# Reading side-chain replacements at an antibody interface with IscA

The target is the iron-binding protein IscA from Pseudomonadota: MTVKLTESAAHRVASYLQKRGHGVGLRVGVKKTGCSGYAYQLDYADQVEDGDVVFEDRGVKLIVDNSSLPFVDGTEVDFVKDGLNEAFRFRNPNAKGECGCGESFNV

The starting binder is an antibody Fv: VH: QVQLVQSGAEVKKPGSSVKVSCKASGYTFTDYPMHWVRQAPGQGLEWIGVIDPELGGKAYNQKFKGRATITADKSTSTAYMELSSLRSEDTAVYYCARLDDSKYDPTYGFDVWGQGTLVTVSS VL: QIQLTQSPSSLSASVGDRVTITCSASSSVKSIYWYQQKPGKAPKAWIYKTSNLESGVPSRFSGSGSGTDYTLTISSLQPEDFATYYCQQLRYLPFTFGGGTKVEIK

A model of the two together, with the target as the first chain:
């Protein structure tokens, strides 16, 4: 499995898609930063496009475009509550050379 | 003209390693991920992995994880694939290939291939 | 991983014949890519996203299909169409190819 979700993250995504009433999964990508690094990006996807690679974990589709694929191998997406803060977090034990921070958003 | 030129054929013993090079020209090396694919004699094609040459991100076919190492040198526009702990089953032609993934057009598949590097593993 | 089964594995046909090659996926892949490979040469991109011809590919080639079942058709086989044709999926890792269909002229 190249990209995975924790139980917490999978539950959060499934709950959000149910409330939203449409969507096929979670898009995981990267945005290159101005310091020669990158940051992870999340978005909800309504469809899978022809240039997308699909992973499934814990009943959730994870959708990654081909250009982001080299950066998401071995990534685990977690959803963390810490008091009033709720965020998706990314873990990638193989990540090197990053200077951007991972982005989190309330989904 | 867009071109991928690979290093020459190699003969290796079981247990050793091989490193194949792939020099790109005619396009901006860092704009496209570089993939590696192999083909055993008389057989089909098998994907090994990919590297983003700009930032060094990598993904591997799980079959090769732990044995394959894909790297890139931006200054020479050259990608490398190293395969360790070679076995006779690793005898194949190894190709580098560019995936054409335009933001405005759909993916065109592997549009440019190197000429191939035959690696023969025999005792 | 997704298995792509091509049929037939080889065929012989005469110049002018209509040739159909099939590619069946073990799970839905939404789209298939086709490559032409001649002996001693690297594969060449031929058809992308199931039905779109790469630049320079003659209009006698066509692709179709959806879900798990895809075809490549040559409407009137020409001598230069001797090759092995491979299908490929780019939806699930690892990316996988079909076993190939070798087209020979009688």

HC and LC denote the binder's heavy and light chains, each numbered sequentially. All structures and binding effects described here are computed, and none is an experimental observation.

In the starting model, CDR-H2 covers target P70 and F71, on a helix, and reaches the strand residues K32, S36 and Y38. CDR-H3 meets target N66. CDR-L3 lies along the target strand from D52 to F55 and touches L69, while CDR-L2 meets target D50 in the adjoining loop.

## CDR-H2, CDR-H3 and CDR-L3 around the target helix

The model suggests that HC L55→H with HC G57→T leaves affinity far lower than at the start. In CDR-H2, L55 rests against target K32, S36, Y38 and F71, while G57 grazes target P70 and F71. The mutant cannot be placed reliably, so its contacts are unknown. Histidine may be too polar for this partly aromatic patch, or threonine too large for the glycine's place. The starting design stays.

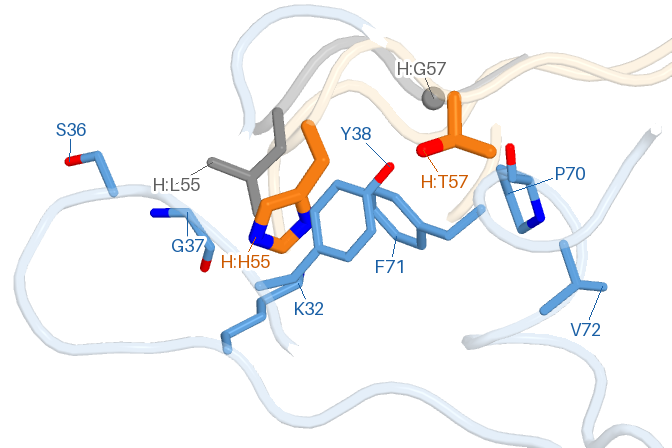
HC L55→H and HC G57→T are overlaid on the earlier pose, with old side chains gray, new ones orange, and target residues, including K32, Y38, P70 and F71, blue. Here and below, any dashes link polar atoms that lie close in one sampled model; the discussion ignores those that don't recur across predictions.

Here is what HC L99→Y with LC L93→V is predicted to do: it raises affinity. In CDR-H3, tyrosine lies against target N66 as leucine does. In CDR-L3, the shorter valine keeps target F55 and L69 but trades target V53 for M1. It may fit this hydrophobic patch more comfortably, although either replacement could supply the gain. Both are carried forward in the best design so far.

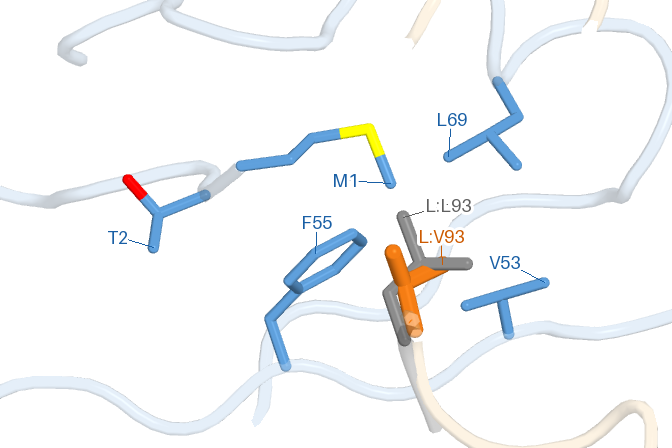
LC L93→V is shown with target M1, V53, F55 and L69.

Introduced into this binder, HC Y99→R greatly impairs predicted binding. Tyrosine sits against target N66, whereas the arginine mutant has no dependable docked structure. A long, charged side chain may be costly to accommodate here, and tyrosine stays.

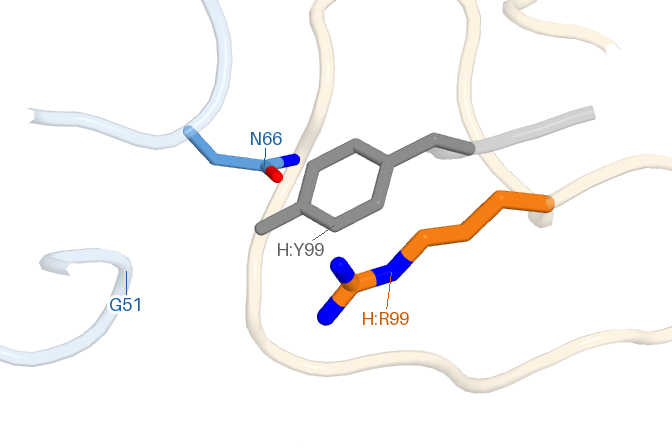
HC Y99→R is shown beside target G51 and N66.

When HC D52→W and HC D101→S are modeled together, the complex is strongly destabilized. HC D52, in CDR-H2, forms a salt bridge with target K32 and nestles against P70 and F71, while HC D101, in CDR-H3, only brushes target S67. The mutant's placement is uncertain. Exchanging a small acid for a bulky neutral ring seems the likelier cause, though the pair does not isolate it. Neither is kept.

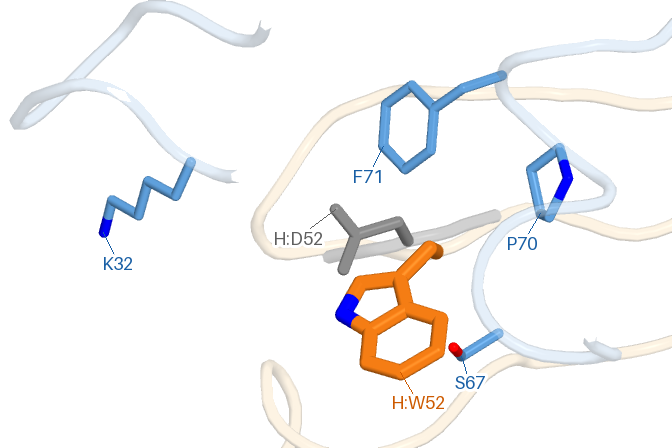
HC D52→W is shown with target K32, S67, P70 and F71.

The mutant with HC Y99→R and LC F95→R is predicted to bind far more weakly than the best design so far. HC Y99 meets target N66, and LC F95, in CDR-L3, covers target V53 and L69. No reliable arrangement emerges with the arginines. A charge would plausibly suit those hydrophobic residues poorly, but HC Y99→R is already very damaging alone, so the cost of LC F95→R is unknown. Both are dropped.

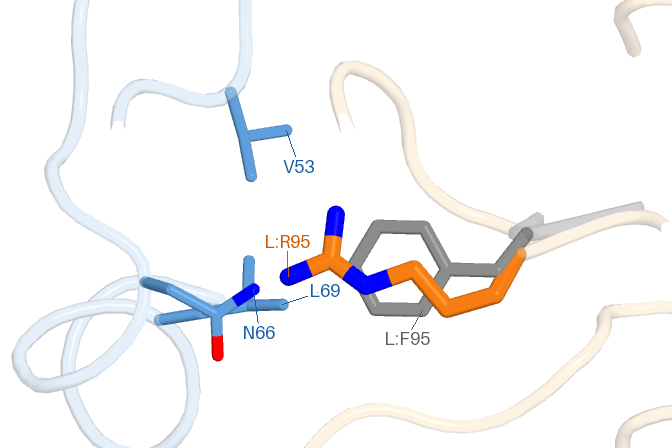
LC F95→R is overlaid on the earlier pose near target V53, N66 and L69.

## CDR-H2 beside target P70

The model suggests that HC K58→A leaves affinity about where it was. The backbone of K58 hydrogen-bonds to that of target P70, whereas alanine only skims the proline. The lysine side chain has no part in that bond, which may explain why it seems dispensable. With no clear gain, K58 remains.

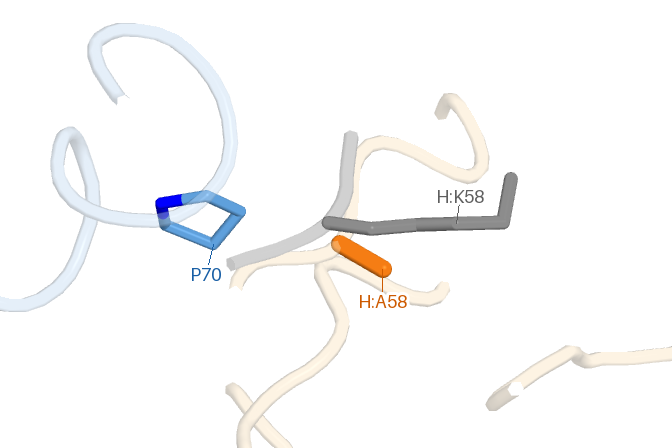
HC K58→A is shown next to target P70.

Here is what HC D52→I does in the model: it lowers affinity sharply. Aspartate pairs with target K32 while touching P70 and F71, and the isoleucine mutant finds no convincing position. This time the replacement stands alone, so HC D52 itself matters. Despite the nonpolar rings nearby, the site appears to favor a compact acid that can balance the lysine's charge. Aspartate is retained.

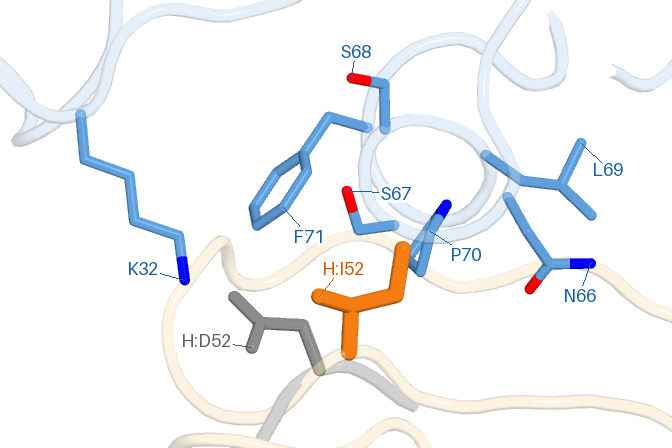
HC D52→I is overlaid on the earlier pose among target residues including K32, P70 and F71.

## CDR-L1 and the rim of the interface

Introduced on its own, LC K30→G improves predicted binding. This CDR-L1 lysine only grazes target V48, and glycine makes no lasting contact, so the contacts do not explain the gain. Glycine might relax the loop or remove an unhelpful charge. The mutant becomes the best design so far.

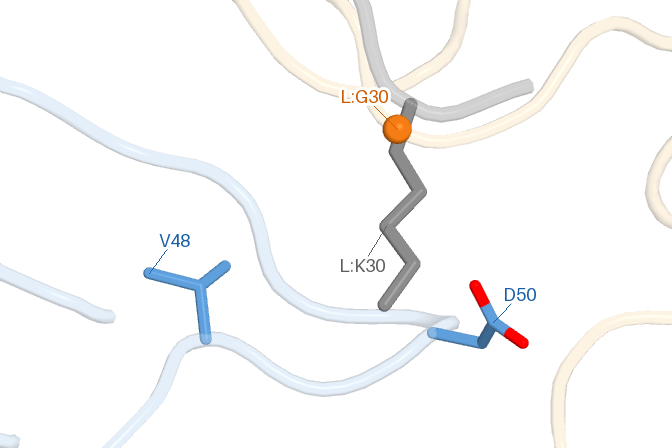
LC K30→G is shown near target V48 and D50.

When HC K58→A is modeled with HC D105→S, the complex is essentially unaffected. The backbone hydrogen bond from HC K58 to target P70 again gives way to a glancing touch. At HC position 105, in CDR-H3, neither aspartate nor serine steadily engages the target. Both positions seem tolerant, but neither replacement is adopted.

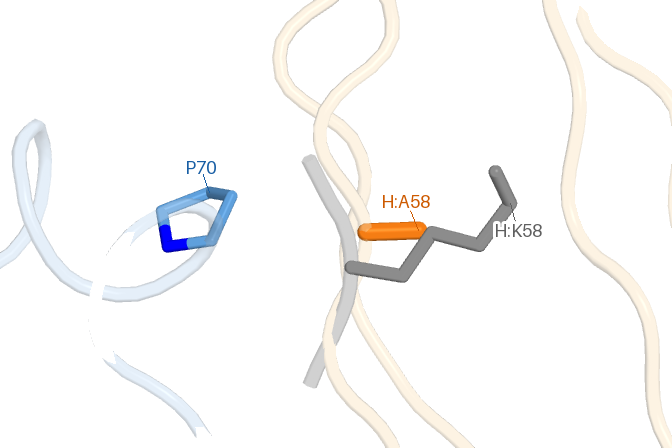
HC K58→A is shown with target P70.

The mutant with LC G30→K and LC E54→Q is expected to bind more weakly than the best design so far. The restored lysine brushes target V48, and LC position 54, in CDR-L2, has no stable contact either way. Elsewhere, HC L55 gains contact with target S36, a reminder that an added contact need not mean a better design. The loss fits the earlier preference for glycine, although glutamine may contribute. LC G30 and E54 stay.

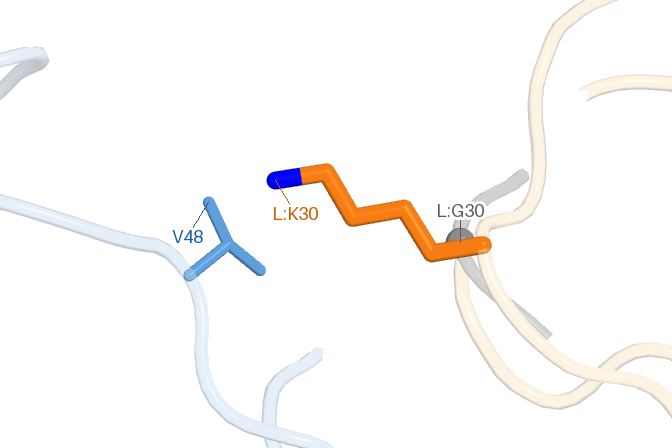
LC G30→K is shown beside target V48.

## CDR-H3 and CDR-L3 by target N66 and the neighboring strand

The model suggests that HC Y99→R, now alongside LC G30, leaves affinity lower than before. Here arginine can be placed, and it meets target N66 as tyrosine does. However, HC P106 gains contact with target G51 while HC V50 loses target P70. Accommodating arginine may therefore shift the binder on its site. The replacement is rejected.

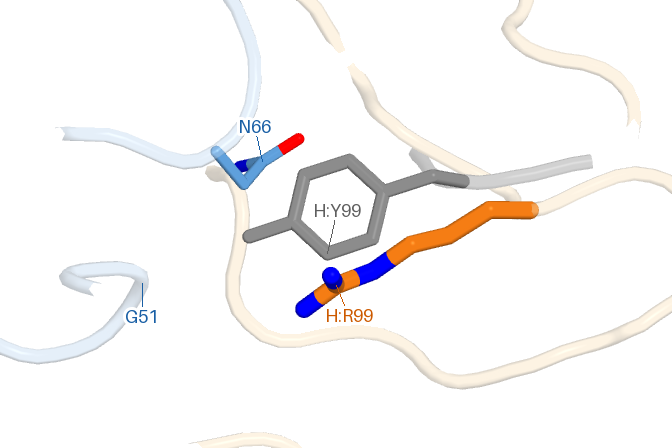
HC Y99→R is shown with target G51 and N66.

Here is what HC Y99→E with LC R91→Y does to computed affinity: it lowers it greatly. HC Y99 touches target N66. LC R91 lies against target V48 and V54, hydrogen-bonds to the backbone of target E49 and D52, and pairs its own backbone with that of V54. The mutant has no trustworthy placement. Tyrosine probably cannot reproduce arginine's hydrogen bonds, and glutamate may be unwelcome near the target's acidic loop. Neither is kept.

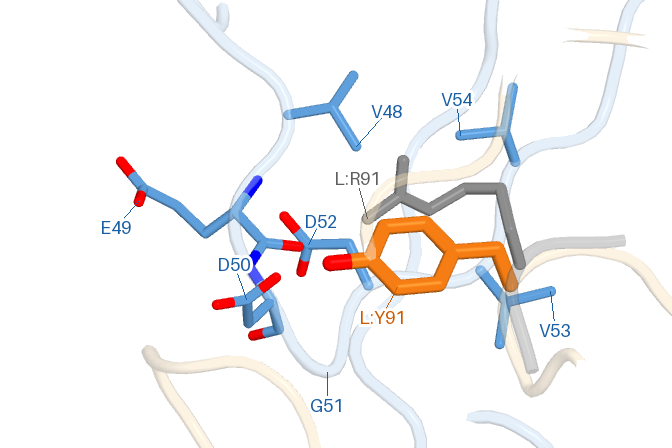
LC R91→Y is overlaid on the earlier pose along target V48 through V54.

Introduced together, HC Y99→L and LC L90→A improve predicted binding. Leucine, the starting residue, keeps the contact with target N66. At LC position 90, in CDR-L3, alanine skims target D52 and V53 just as leucine does, and elsewhere HC A59 loses contact with target D73. These contacts offer no clear explanation. A smaller residue might let CDR-L3 settle better, but the credit cannot be divided. Both replacements enter the best design so far.

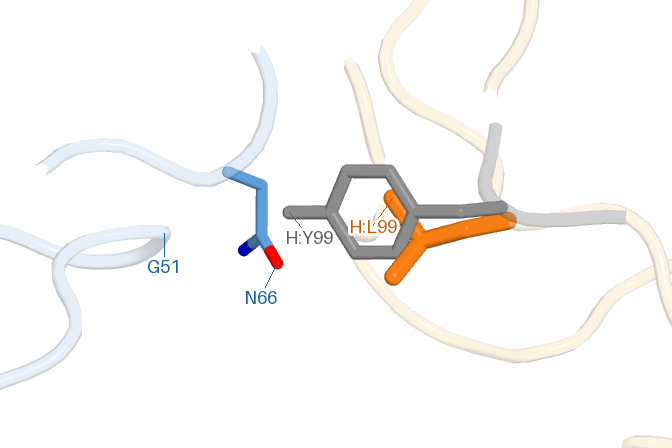
HC Y99→L is shown near target G51 and N66.

When LC Y92→V is modeled, the stability of the complex is about unchanged. Tyrosine rests on target V54, whereas valine only lightly touches V53 and V54. The ring's packing thus seems to add little, even though it sits next to the closely engaged LC R91. Tyrosine stays.

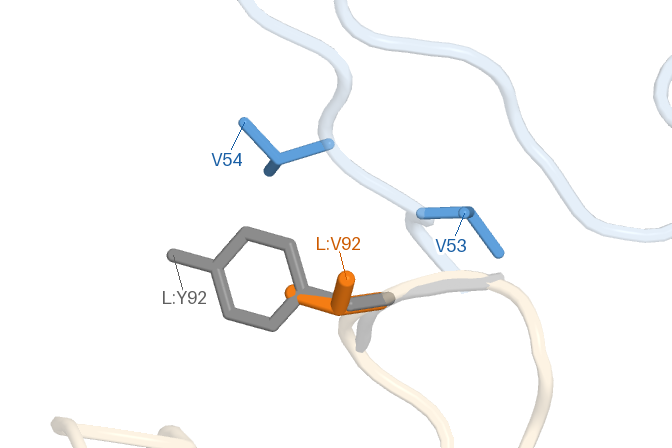
LC Y92→V is shown beside target V53 and V54.

The mutant with HC I51→N and LC F95→I is predicted to be a weaker binder than the best design so far. HC I51, in CDR-H2, grazes target P70, and LC F95 covers target V53 and L69. Neither new residue holds a steady contact. Isoleucine may lack the reach of the phenylalanine ring, while asparagine could disturb the packing that supports CDR-H2. Both are set aside.

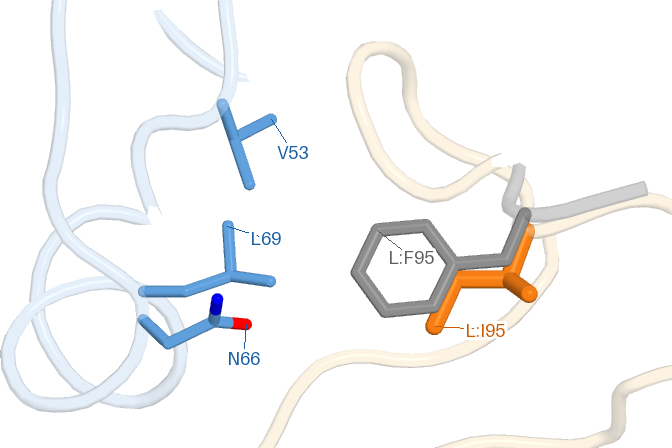
LC F95→I is shown with target V53, N66 and L69.

## Target K32 and the acidic loop

The model suggests that HC E54→K with HC G57→Y leaves affinity far lower than before. In CDR-H2, E54 lies against target K32 and forms a salt bridge with it, while G57 sits lightly by target P70 and F71. The mutant's position is unresolved. Lysine would bring like charges together, and tyrosine could crowd the helix, so either may be responsible. Neither is carried forward.

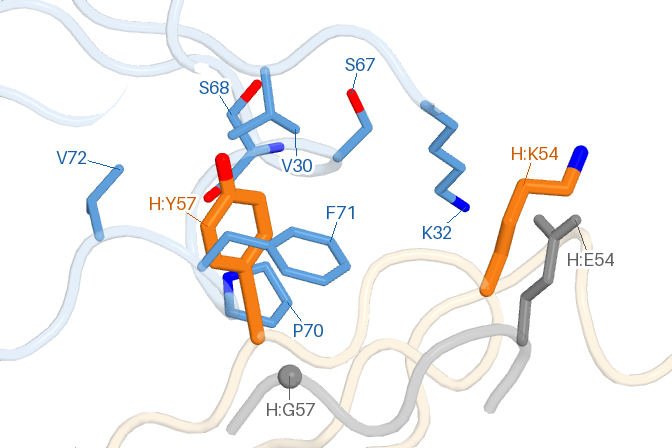
HC E54→K and HC G57→Y are overlaid on the earlier pose near target K32, P70 and F71.

Here is what HC E54→Q with LC K49→M is predicted to do: it lowers affinity by a large margin. Glutamine resembles glutamate in shape, yet it loses the salt bridge and scarcely reaches target K32. In CDR-L2, methionine keeps lysine's contact with target D50 but offers no opposite charge. HC A59 regains target D73 without making up the difference. Lost charge attraction at either site is a plausible cause, and both original residues stay.

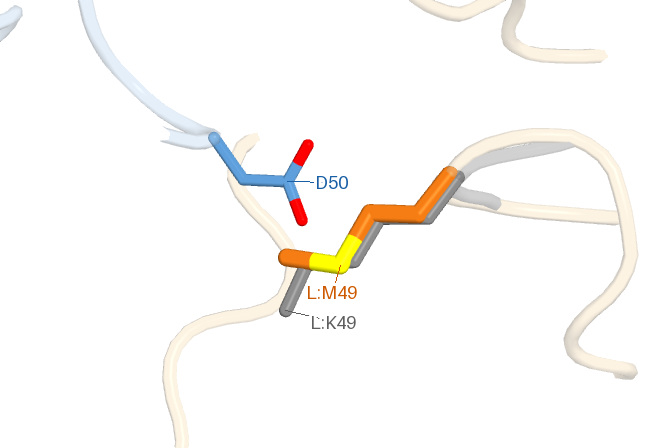
LC K49→M is shown next to target D50.

Introduced into this binder, HC D52→E and LC R91→Q impair predicted binding. Glutamate still touches target P70 and F71 but loses the salbridge with K32, suggesting that length matters as well as charge. Glutamine keeps the packing and backbone pairing with target V54, but gives up target V48 and the hydrogen bonds to the backbone of target E49 and D52. HC A59 again picks up target D73. Either replacement could account for the decline, and neither is kept.

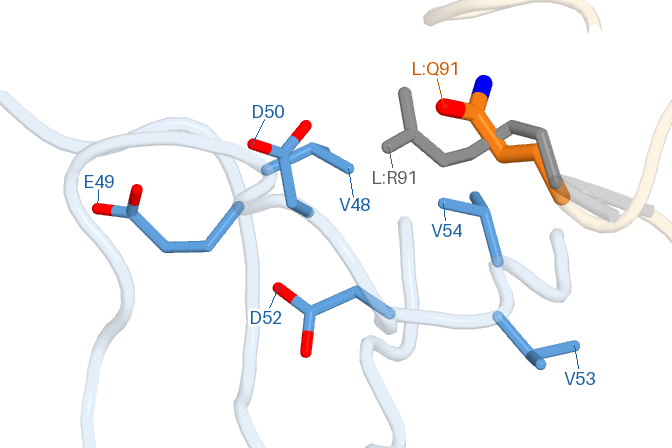
LC R91→Q is shown with target V48, E49, D52 and V54.

## The whole interface

The best design overall is: VH: QVQLVQSGAEVKKPGSSVKVSCKASGYTFTDYPMHWVRQAPGQGLEWIGVIDPELGGKAYNQKFKGRATITADKSTSTAYMELSSLRSEDTAVYYCARLDDSKYDPTYGFDVWGQGTLVTVSS VL: QIQLTQSPSSLSASVGDRVTITCSASSSVGSIYWYQQKPGKAPKAWIYKTSNLESGVPSRFSGSGSGTDYTLTISSLQPEDFATYYCQQARYVPFTFGGGTKVEIK

It differs from the start by LC K30→G, LC L90→A and LC L93→V, with HC position 99 back at leucine. It is predicted to bind far better than the starting design, and its interface is modeled with confidence. Some unchanged residues also engage differently: HC K65 forms a salt bridge with target D73, HC D101 hydrogen-bonds to the backbone of target S67, and HC Y108 rests on target D50 and G51.

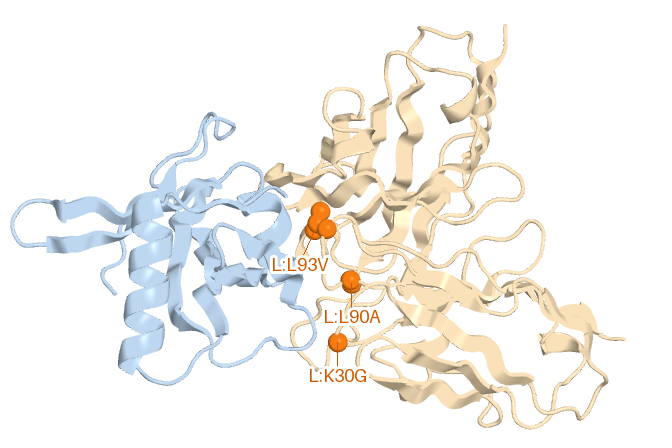
The final complex shows the target in pale blue and the binder in pale orange, with side chains that differ from the start as orange spheres.

Around target K32, the predictions favor acidic partners: a short aspartate at HC 52 and, on the evidence of paired replacements, glutamate at HC 54. Beside them, they favor keeping HC L55 on the partly aromatic patch and the small HC G57 by the helix. Against target N66, the preferred designs carry an uncharged leucine or tyrosine at HC 99.

Along the target's acidic loop and strand, the favored designs keep LC R91 for hydrogen bonds to the backbone, LC K49 beside target D50, and the aromatic LC F95 over target V53 and L69. They also carry a compact valine at LC 93 and alanine at LC 90. All of these light-chain preferences rest on paired replacements, whereas glycine at LC 30 is favored on its own. HC 58, HC 105 and LC 92 tolerate the smaller residues tried.

The predictions argue against arginine at HC 99, hydrophobic bulk at HC 52, and combinations that strip away the charged contacts or the packing of LC F95. They favor preserving those contacts while trimming selected light-chain side chains nearby.